# Mutating a minibinder against a PTS EIIA domain from Caldithrix abyssi

The target was a PTS EIIA type-4 domain-containing protein from Caldithrix abyssi, possibly a single domain of the full protein.

Target sequence: MAAIGIVITHGNLAREMIETTQKFVDAKKDMYVFSNQKEALATITHEVVCLCEEHRKSTVFIFTDLVGGSCWQAAFRVKKEHHDVKILGGVNLPMLISFAMNRERLKGDELLHKVLEDGQKAIRVIE

Starting minibinder, 81 residues: SNLDNLTLVRIFDITVVVEGEIVKQTVFVLRDPDGLLYAFVDAHIVDKGKSFVTADEDNPVATFDEALEDAVRQVRDYLNQ

In silico complex, binder last:
């Protein structure tokens, strides 16, 4: 089963990132967005746990904005109940593009390493 | 609550022997507005390929050394349940 993606951020960031990613690759299939402005974090945690239970045959990837922030803490709490969940904090557009492009072909840790590598390699300086 | 305003202040990567297991831990140290520290732990049991996370949000500590000690205690408690 292809991996599913969940994006949890402050404000409208998750929605805007998915809409932007959609311009490059289909990023709405099996992708779910949550905002700490629209729902309490306990509600987000519960809904994400429900998604994990509905998709037991899929690896769940949770993308968050600030590592250590409230959205990341919600993802961390989900992982306490569902240890196979992968958390990527500090999400950027290259991570989401890579996930959407590769989630059907790659699985588990291979997908995790690819998404992380692509996100990191896109952070470049031109002096 | 103070937990709503935690910020990441440091990340430690440590390897310790806990309950006879070699455990690699990434310890995310978060700080609340009062300066108290919380250890959020991502742990990997090297020889078994098993990972888990643990946090103790009710028992913050005052120093980084205490946060690392708390991280090890949390892993020990997890392994003994």
């Amino acid at each position: 089963m292809a991996a599913i993606g969940i994006v949890i951020t402050h404000g409208n960031l998750a929605r805007e990132m998915i809409e932007t990613t959609q311009k490059f690759v289909d990023a709405k299939k099996d992708m779910y967005v949550f905002s700490n402005q629209k729902e309490a974090l306990a509600t987000i945690t519960h809904e994400v746990v429900c998604l994990c239970e509905e998709h037991r045959k899929s690896t769940v990837f949770i993308f968050t904005d600030l590592v250590g922030g409230s959205c990341w803490q919600a993802a961390f709490r989900v992982k306490k109940e569902h240890h196979d969940v992968k958390i990527l904090g500090g999400v950027n557009l290259p991570m989401l593009i890579s996930f959407a492009m590769n989630r059907e072909r790659l699985k588990g840790d291979e997908l995790l390493h690819k998404v992380l590598e692509d996100g990191q390699k896109a952070i470049r300086v031109i002096e | 609550s103070n937990l709503d305003n935690l910020t990441l202040v440091r990340i430690f990567d440590i390897t310790v022997v806990v309950e006879g297991e070699i455990v690699k831990q990434t310890v995310f140290v978060l700080r609340d507005p009062d300066g108290l520290l919380y250890a959020f732990v991502d742990a990997h049991i090297v020889d078994k390929g098993k990972s888990f996370v643990t946090a103790d949000e009710d028992n913050p500590v005052a120093t980084f050394d205490e946060a690392l000690e708390d991280a090890v205690r949390q892993v020990r408690d997890y392994l003994n349940q």

The site on the target combined a helical surface with two loop residues, V67 and G68. The helical part presented the aromatic W72 and F76, the polar Q73, and the basic R77, K79 and K80.

The starting binder met this site with four strands and their loops. From the strands, L8 lay against target V67, F28 against V67 and W72, L30 against G68 and Q73, F40 against W72 and F76, and V53 against F76, K79 and K80. From the loops, L6 rested on target Q73 and A55 on F76, while E57 formed a salt bridge with R77.

All structures and outcomes here came from computation, and none was measured experimentally. Each design was made from the best one so far, called the working design, and compared with it.

## L3->Y + T54->N

With L3->Y + T54->N, predicted affinity stayed about level. Binder L3, in a loop, had only grazed target Q73, whereas the tyrosine reached L41, A74 and R77 and hydrogen-bonded to R77. Position 54, on strand 4, remained peripheral. Binder A55 exchanged its contact with target F76 for a backbone hydrogen bond to K80. The new contacts brought no net benefit, and neither mutation was kept.

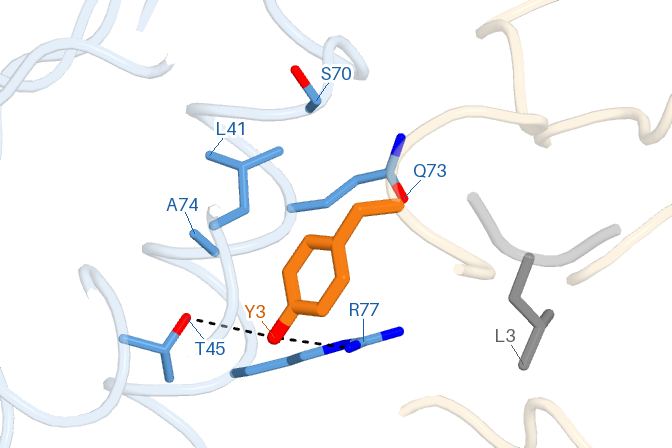
L3->Y with the old binder laid onto the new pose, showing the old side chain in gray, the new one in orange and target residues, including L41, Q73, A74 and R77, in blue. Here and below, any dashes link polar atoms that lie close in one sampled model; some don't hold up in repeat predictions, and the text doesn't count them.

## Q25->M

The modelled interface improved with Q25->M, which entered the working design. Neither side chain at this strand 2 position held a lasting contact with the target, so the effect was presumably indirect. Binder L6 and A55 gained backbone hydrogen bonds to target Q73 and K80, respectively, and L8 reached G68, although A55 came away from F76.

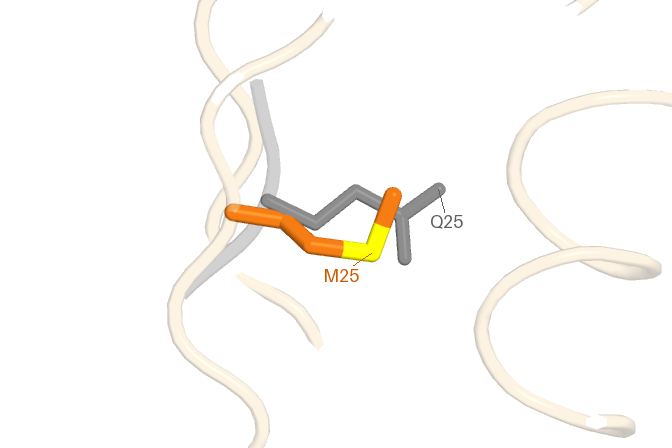
Q25->M, with no target residue near enough to be drawn.

## L6->F

Computed binding went down with L6->F, so leucine stayed. The backbone of this loop residue had hydrogen-bonded to target Q73, but the phenylalanine only skimmed G68 and Q73, and binder L8 lost G68. The ring may have displaced the loop. New contacts from binder D4 to target S70 and from A55 to F76 did not compensate.

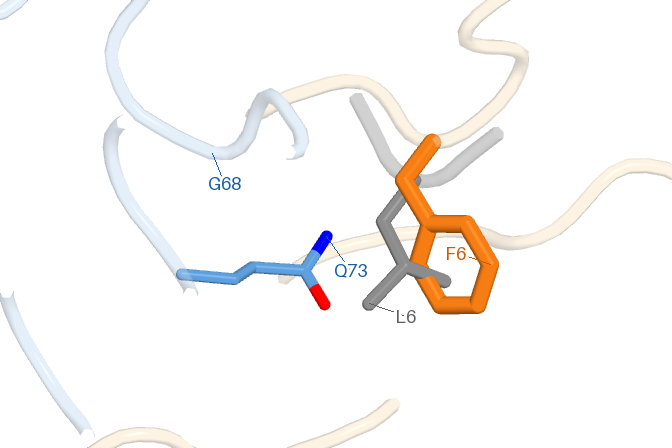
L6->F near target G68 and Q73, with the old binder superimposed on the new pose.

## A55->D

A55->D was expected to give a weaker binder and was dropped. In place of alanine's backbone hydrogen bond to target K80, the loop aspartate formed a salt bridge with that lysine and lay against F76. Elsewhere, the backbone bond to target Q73 passed from binder L6 to L3, and L8 lost G68. The salt bridge may not have repaid the cost of stripping water from a carboxylate beside an aromatic ring.

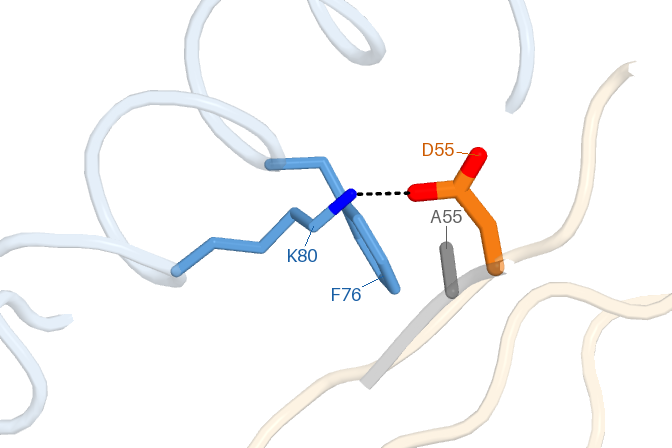
A55->D beside target F76 and K80.

## F40->W + A55->L

Predicted affinity rose with F40->W + A55->L, and both mutations joined M25 in the working design. On strand 3, F40 had covered target W72 and F76, and the larger indole extended that coverage to Q73 and R77. L55 gave up the backbone bond to target K80 and settled against F76 and K80. Binder F28 also reached F76, and the L3 backbone bonded to R77. Fuller burial of target F76 was a plausible cause, though this design could not divide the credit between the mutations.

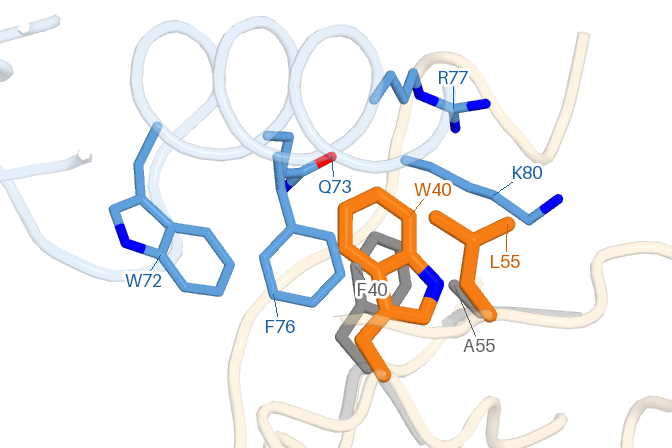
F40->W + A55->L with target W72, Q73, F76, R77 and K80.

## W40->M + L55->E

The W40->M + L55->E design was far less likely to bind, by the model, and was discarded. Methionine retained target W72, Q73 and F76 but lost R77. Glutamate kept leucine's partners and added salt bridges to R77 and K80. Meanwhile binder F28 left F76, and L3 lost its bond to R77. Charge pairing apparently could not replace the nonpolar packing, although either mutation could have dominated.

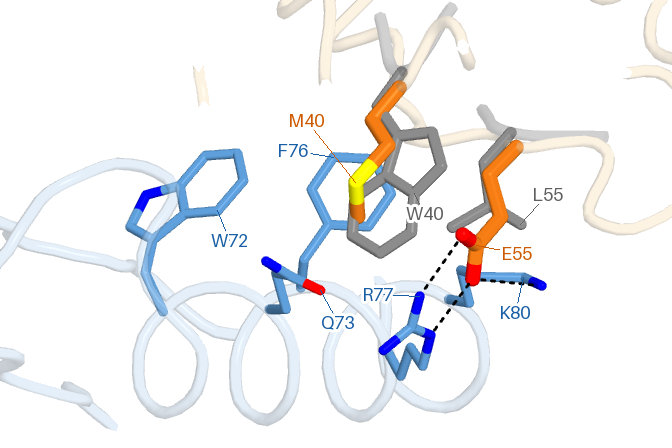
W40->M + L55->E with target W72, Q73, F76, R77 and K80.

## W40->N

On its own, W40->N made predicted affinity fall steeply. Asparagine hydrogen-bonded to target W72 and Q73 and still met F76, but it no longer reached R77. Binder L3 and L6 lost their backbone bonds, and L30 replaced L8 against target G68. Position 40 seemed to need broad nonpolar surface more than hydrogen bonds, and tryptophan was retained.

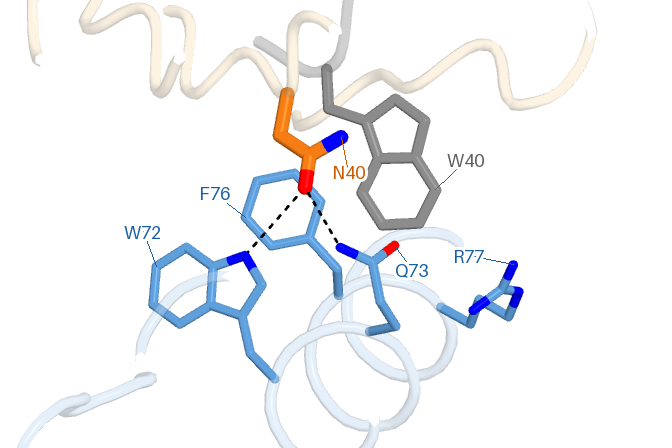
W40->N facing target W72, Q73, F76 and R77.

## F28->V

The modelled interface deteriorated badly with F28->V, which was not kept. From strand 2, the phenylalanine had spanned target V67, W72 and F76, whereas valine reached only W72. The backbone bonds from binder L3 and L6 also disappeared. Binder D42 picked up target F76 and H83, and S51 met H83, but these contacts apparently could not substitute for a ring linking the loop and helical parts of the site.

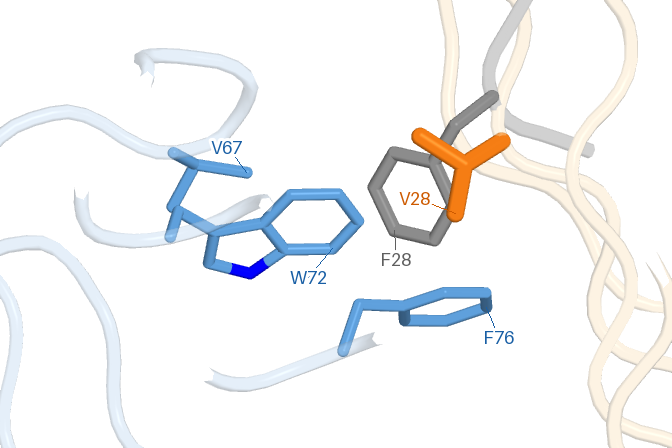
F28->V with target V67, W72 and F76.

## L6->E

L6->E left computed binding essentially unchanged, and the working design stood. Glutamate preserved a hydrogen bond to target Q73, while binder D4 gained bonds to target H10 and the S70 backbone. Against that, binder L3 lost R77, L8 lost G68 and F28 lost F76. The gains and losses may simply have cancelled.

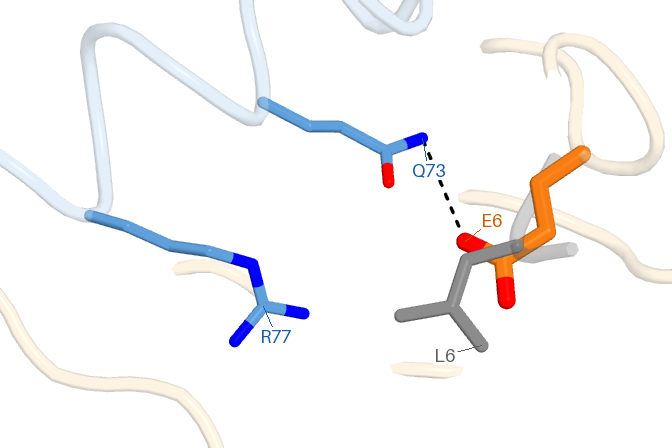
L6->E near target Q73 and R77.

## L55->V

Predicted affinity fell with L55->V, so leucine remained. Valine still contacted target F76 and K80 and even added a backbone hydrogen bond to K80, but binder F28 lost its contact with F76. Leucine's longer side chain probably supported a better fit around that ring.

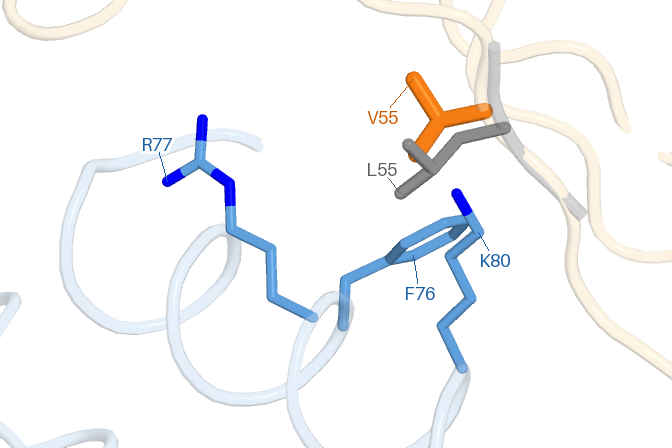
L55->V beside target F76, R77 and K80.

## V41->F

A much weaker binder was expected from V41->F, and it was set aside. This strand 3 position made only glancing contact with target F76, before and after. Binder L55 gained target R77 while L3 lost its bond to it, changes too modest to explain the result.

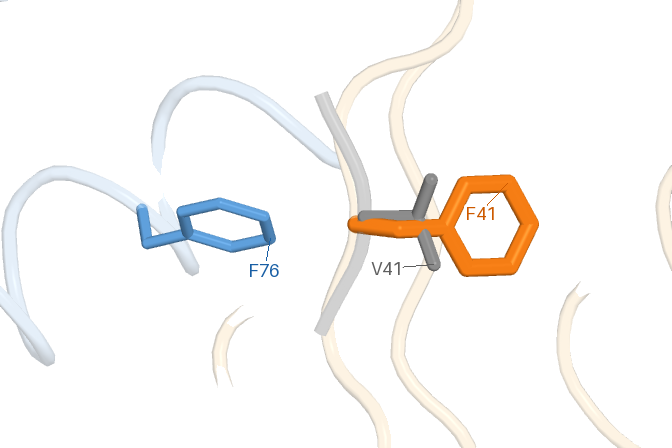
V41->F with target F76.

## E57->D

Computed binding went up with E57->D, and the mutation was carried forward. Both acids formed a salt bridge from this loop to target R77, but aspartate did so with one less methylene. Binder L55 now lay against R77 too, and L3 lost its backbone bond to it. The same two shifts had accompanied V41->F, so they were not a sufficient explanation. The shorter acid may have held the salt bridge with less loss of flexibility.

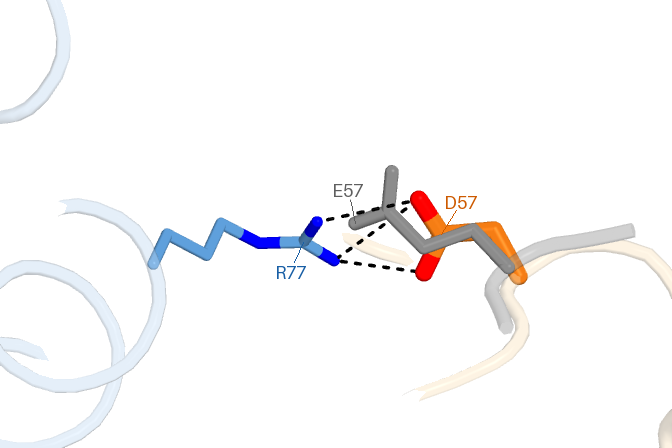
E57->D with target R77.

## L55->D

L55->D sent predicted affinity sharply down and was rejected. Leucine had lain against target F76, R77 and K80, whereas aspartate made only a backbone hydrogen bond to K80. Binder F28 lost F76, although L3 regained its bond to R77. Like the earlier acids at position 55, this suggested that covering the ring and the aliphatic stems of the basic residues mattered more than matching their charge.

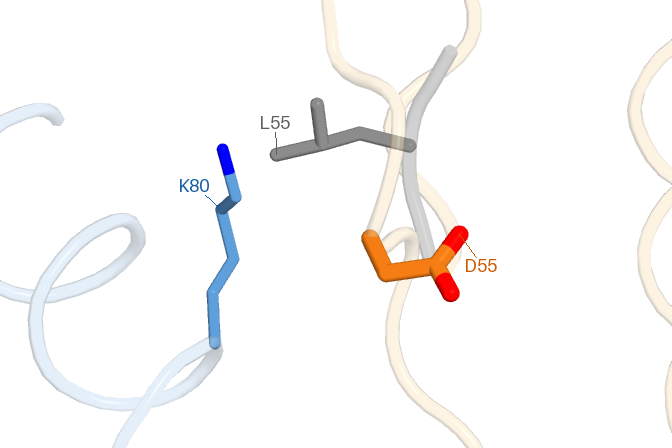
L55->D near target K80, with the old binder overlaid on the new pose.

## F28->V in the D57 background

Repeated with D57 in place, F28->V made the design less likely to bind, by the model, and phenylalanine stayed. Valine again held target W72 while losing V67 and F76, and this time binder L8 lost V67 too. The penalty was smaller than before, but it pointed to the same need for reach.

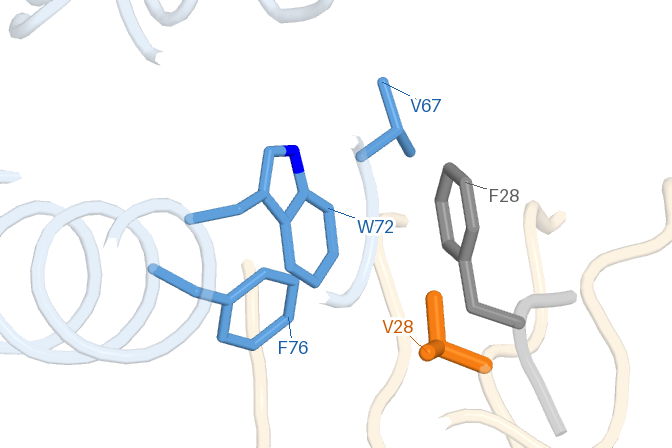
F28->V facing target V67, W72 and F76.

## L6->I

With L6->I, the modelled interface deteriorated, and the mutation was dropped. The backbone hydrogen bond to target Q73 persisted and no other contact changed, so the contacts offered no explanation. Since glutamate had been tolerated and phenylalanine had not, this loop might accommodate a flexible side chain better than a beta-branched or aromatic one.

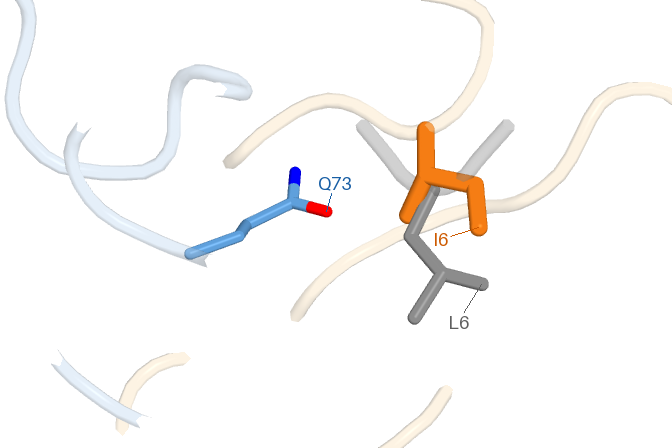
L6->I beside target Q73.

## V53->I

V53->I made no appreciable difference to predicted affinity, and valine was retained. Both residues sat against target F76, K79 and K80 from strand 4. There appeared to be room for the extra carbon, but it found no new partner.

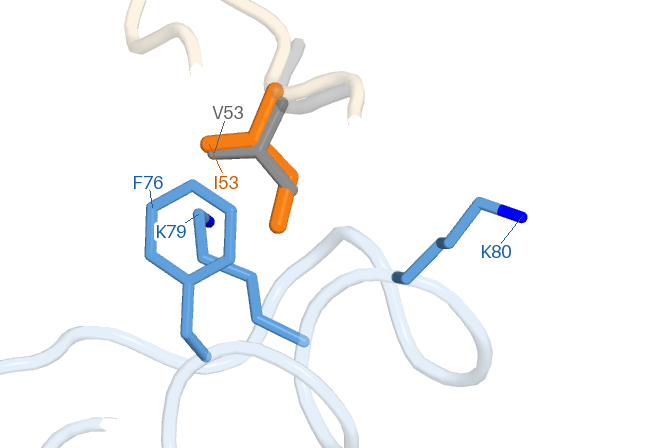
V53->I with target F76, K79 and K80.

## L30->Q

L30->Q left the design far less likely to bind, by the model, and was not adopted. On strand 2, leucine had rested against target Q73. The mutant could not be placed reliably on the target, so its contacts were unknown. A polar amide might have disturbed either the interface or the binder's own packing.

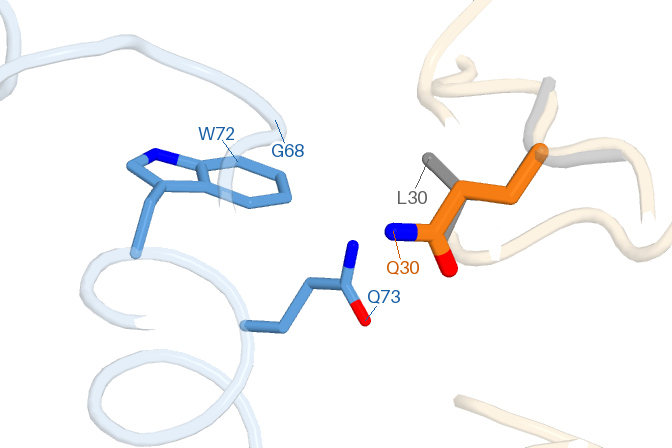
L30->Q near target G68, W72 and Q73, with the variant laid onto the earlier design's pose.

## The final design

The best design carried Q25->M + F40->W + A55->L + E57->D. It was expected to be a much stronger binder than the starting sequence, and its interface was predicted with confidence.

Final sequence: SNLDNLTLVRIFDITVVVEGEIVKMTVFVLRDPDGLLYAWVDAHIVDKGKSFVTLDDDNPVATFDEALEDAVRQVRDYLNQ

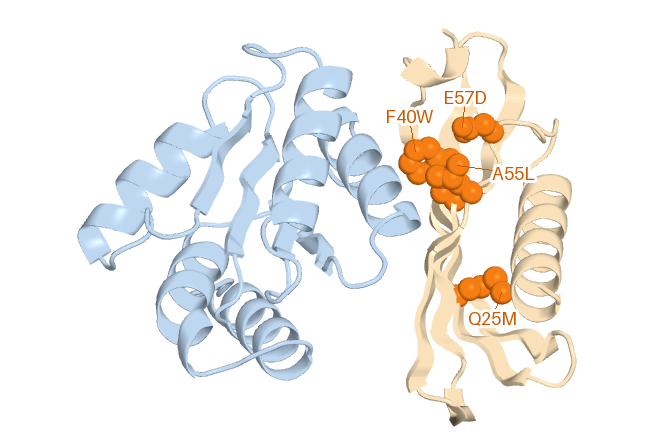
The whole final complex, with the target in pale blue, the binder in pale orange and the side chains that differ from the start as orange spheres.

## What this target wanted from a binder

The predictions favored broad nonpolar coverage of target W72 and F76, supplied by large aromatics at binder positions 28 and 40, phenylalanine and tryptophan respectively. Beside them, they favored leucine at 55, against target F76, R77 and K80, and accepted valine or isoleucine at 53. At 57, aspartate was preferred to glutamate as the partner for target R77.

Toward the target's loop, the favored arrangement had binder L8 over V67 and G68, with L30 and the L6 backbone engaging Q73. Position 6 also tolerated glutamate, while L8 was never varied. Away from the contact surface, methionine was preferred to glutamine at 25.

The predictions disfavored shrinking binder position 28, a small polar residue at 40, glutamine at 30, aspartate or valine at 55, phenylalanine at 41, and phenylalanine or isoleucine at 6. Despite the site's basic residues, added salt bridges and hydrogen bonds did not raise computed binding when they came at the expense of packing around its aromatic rings.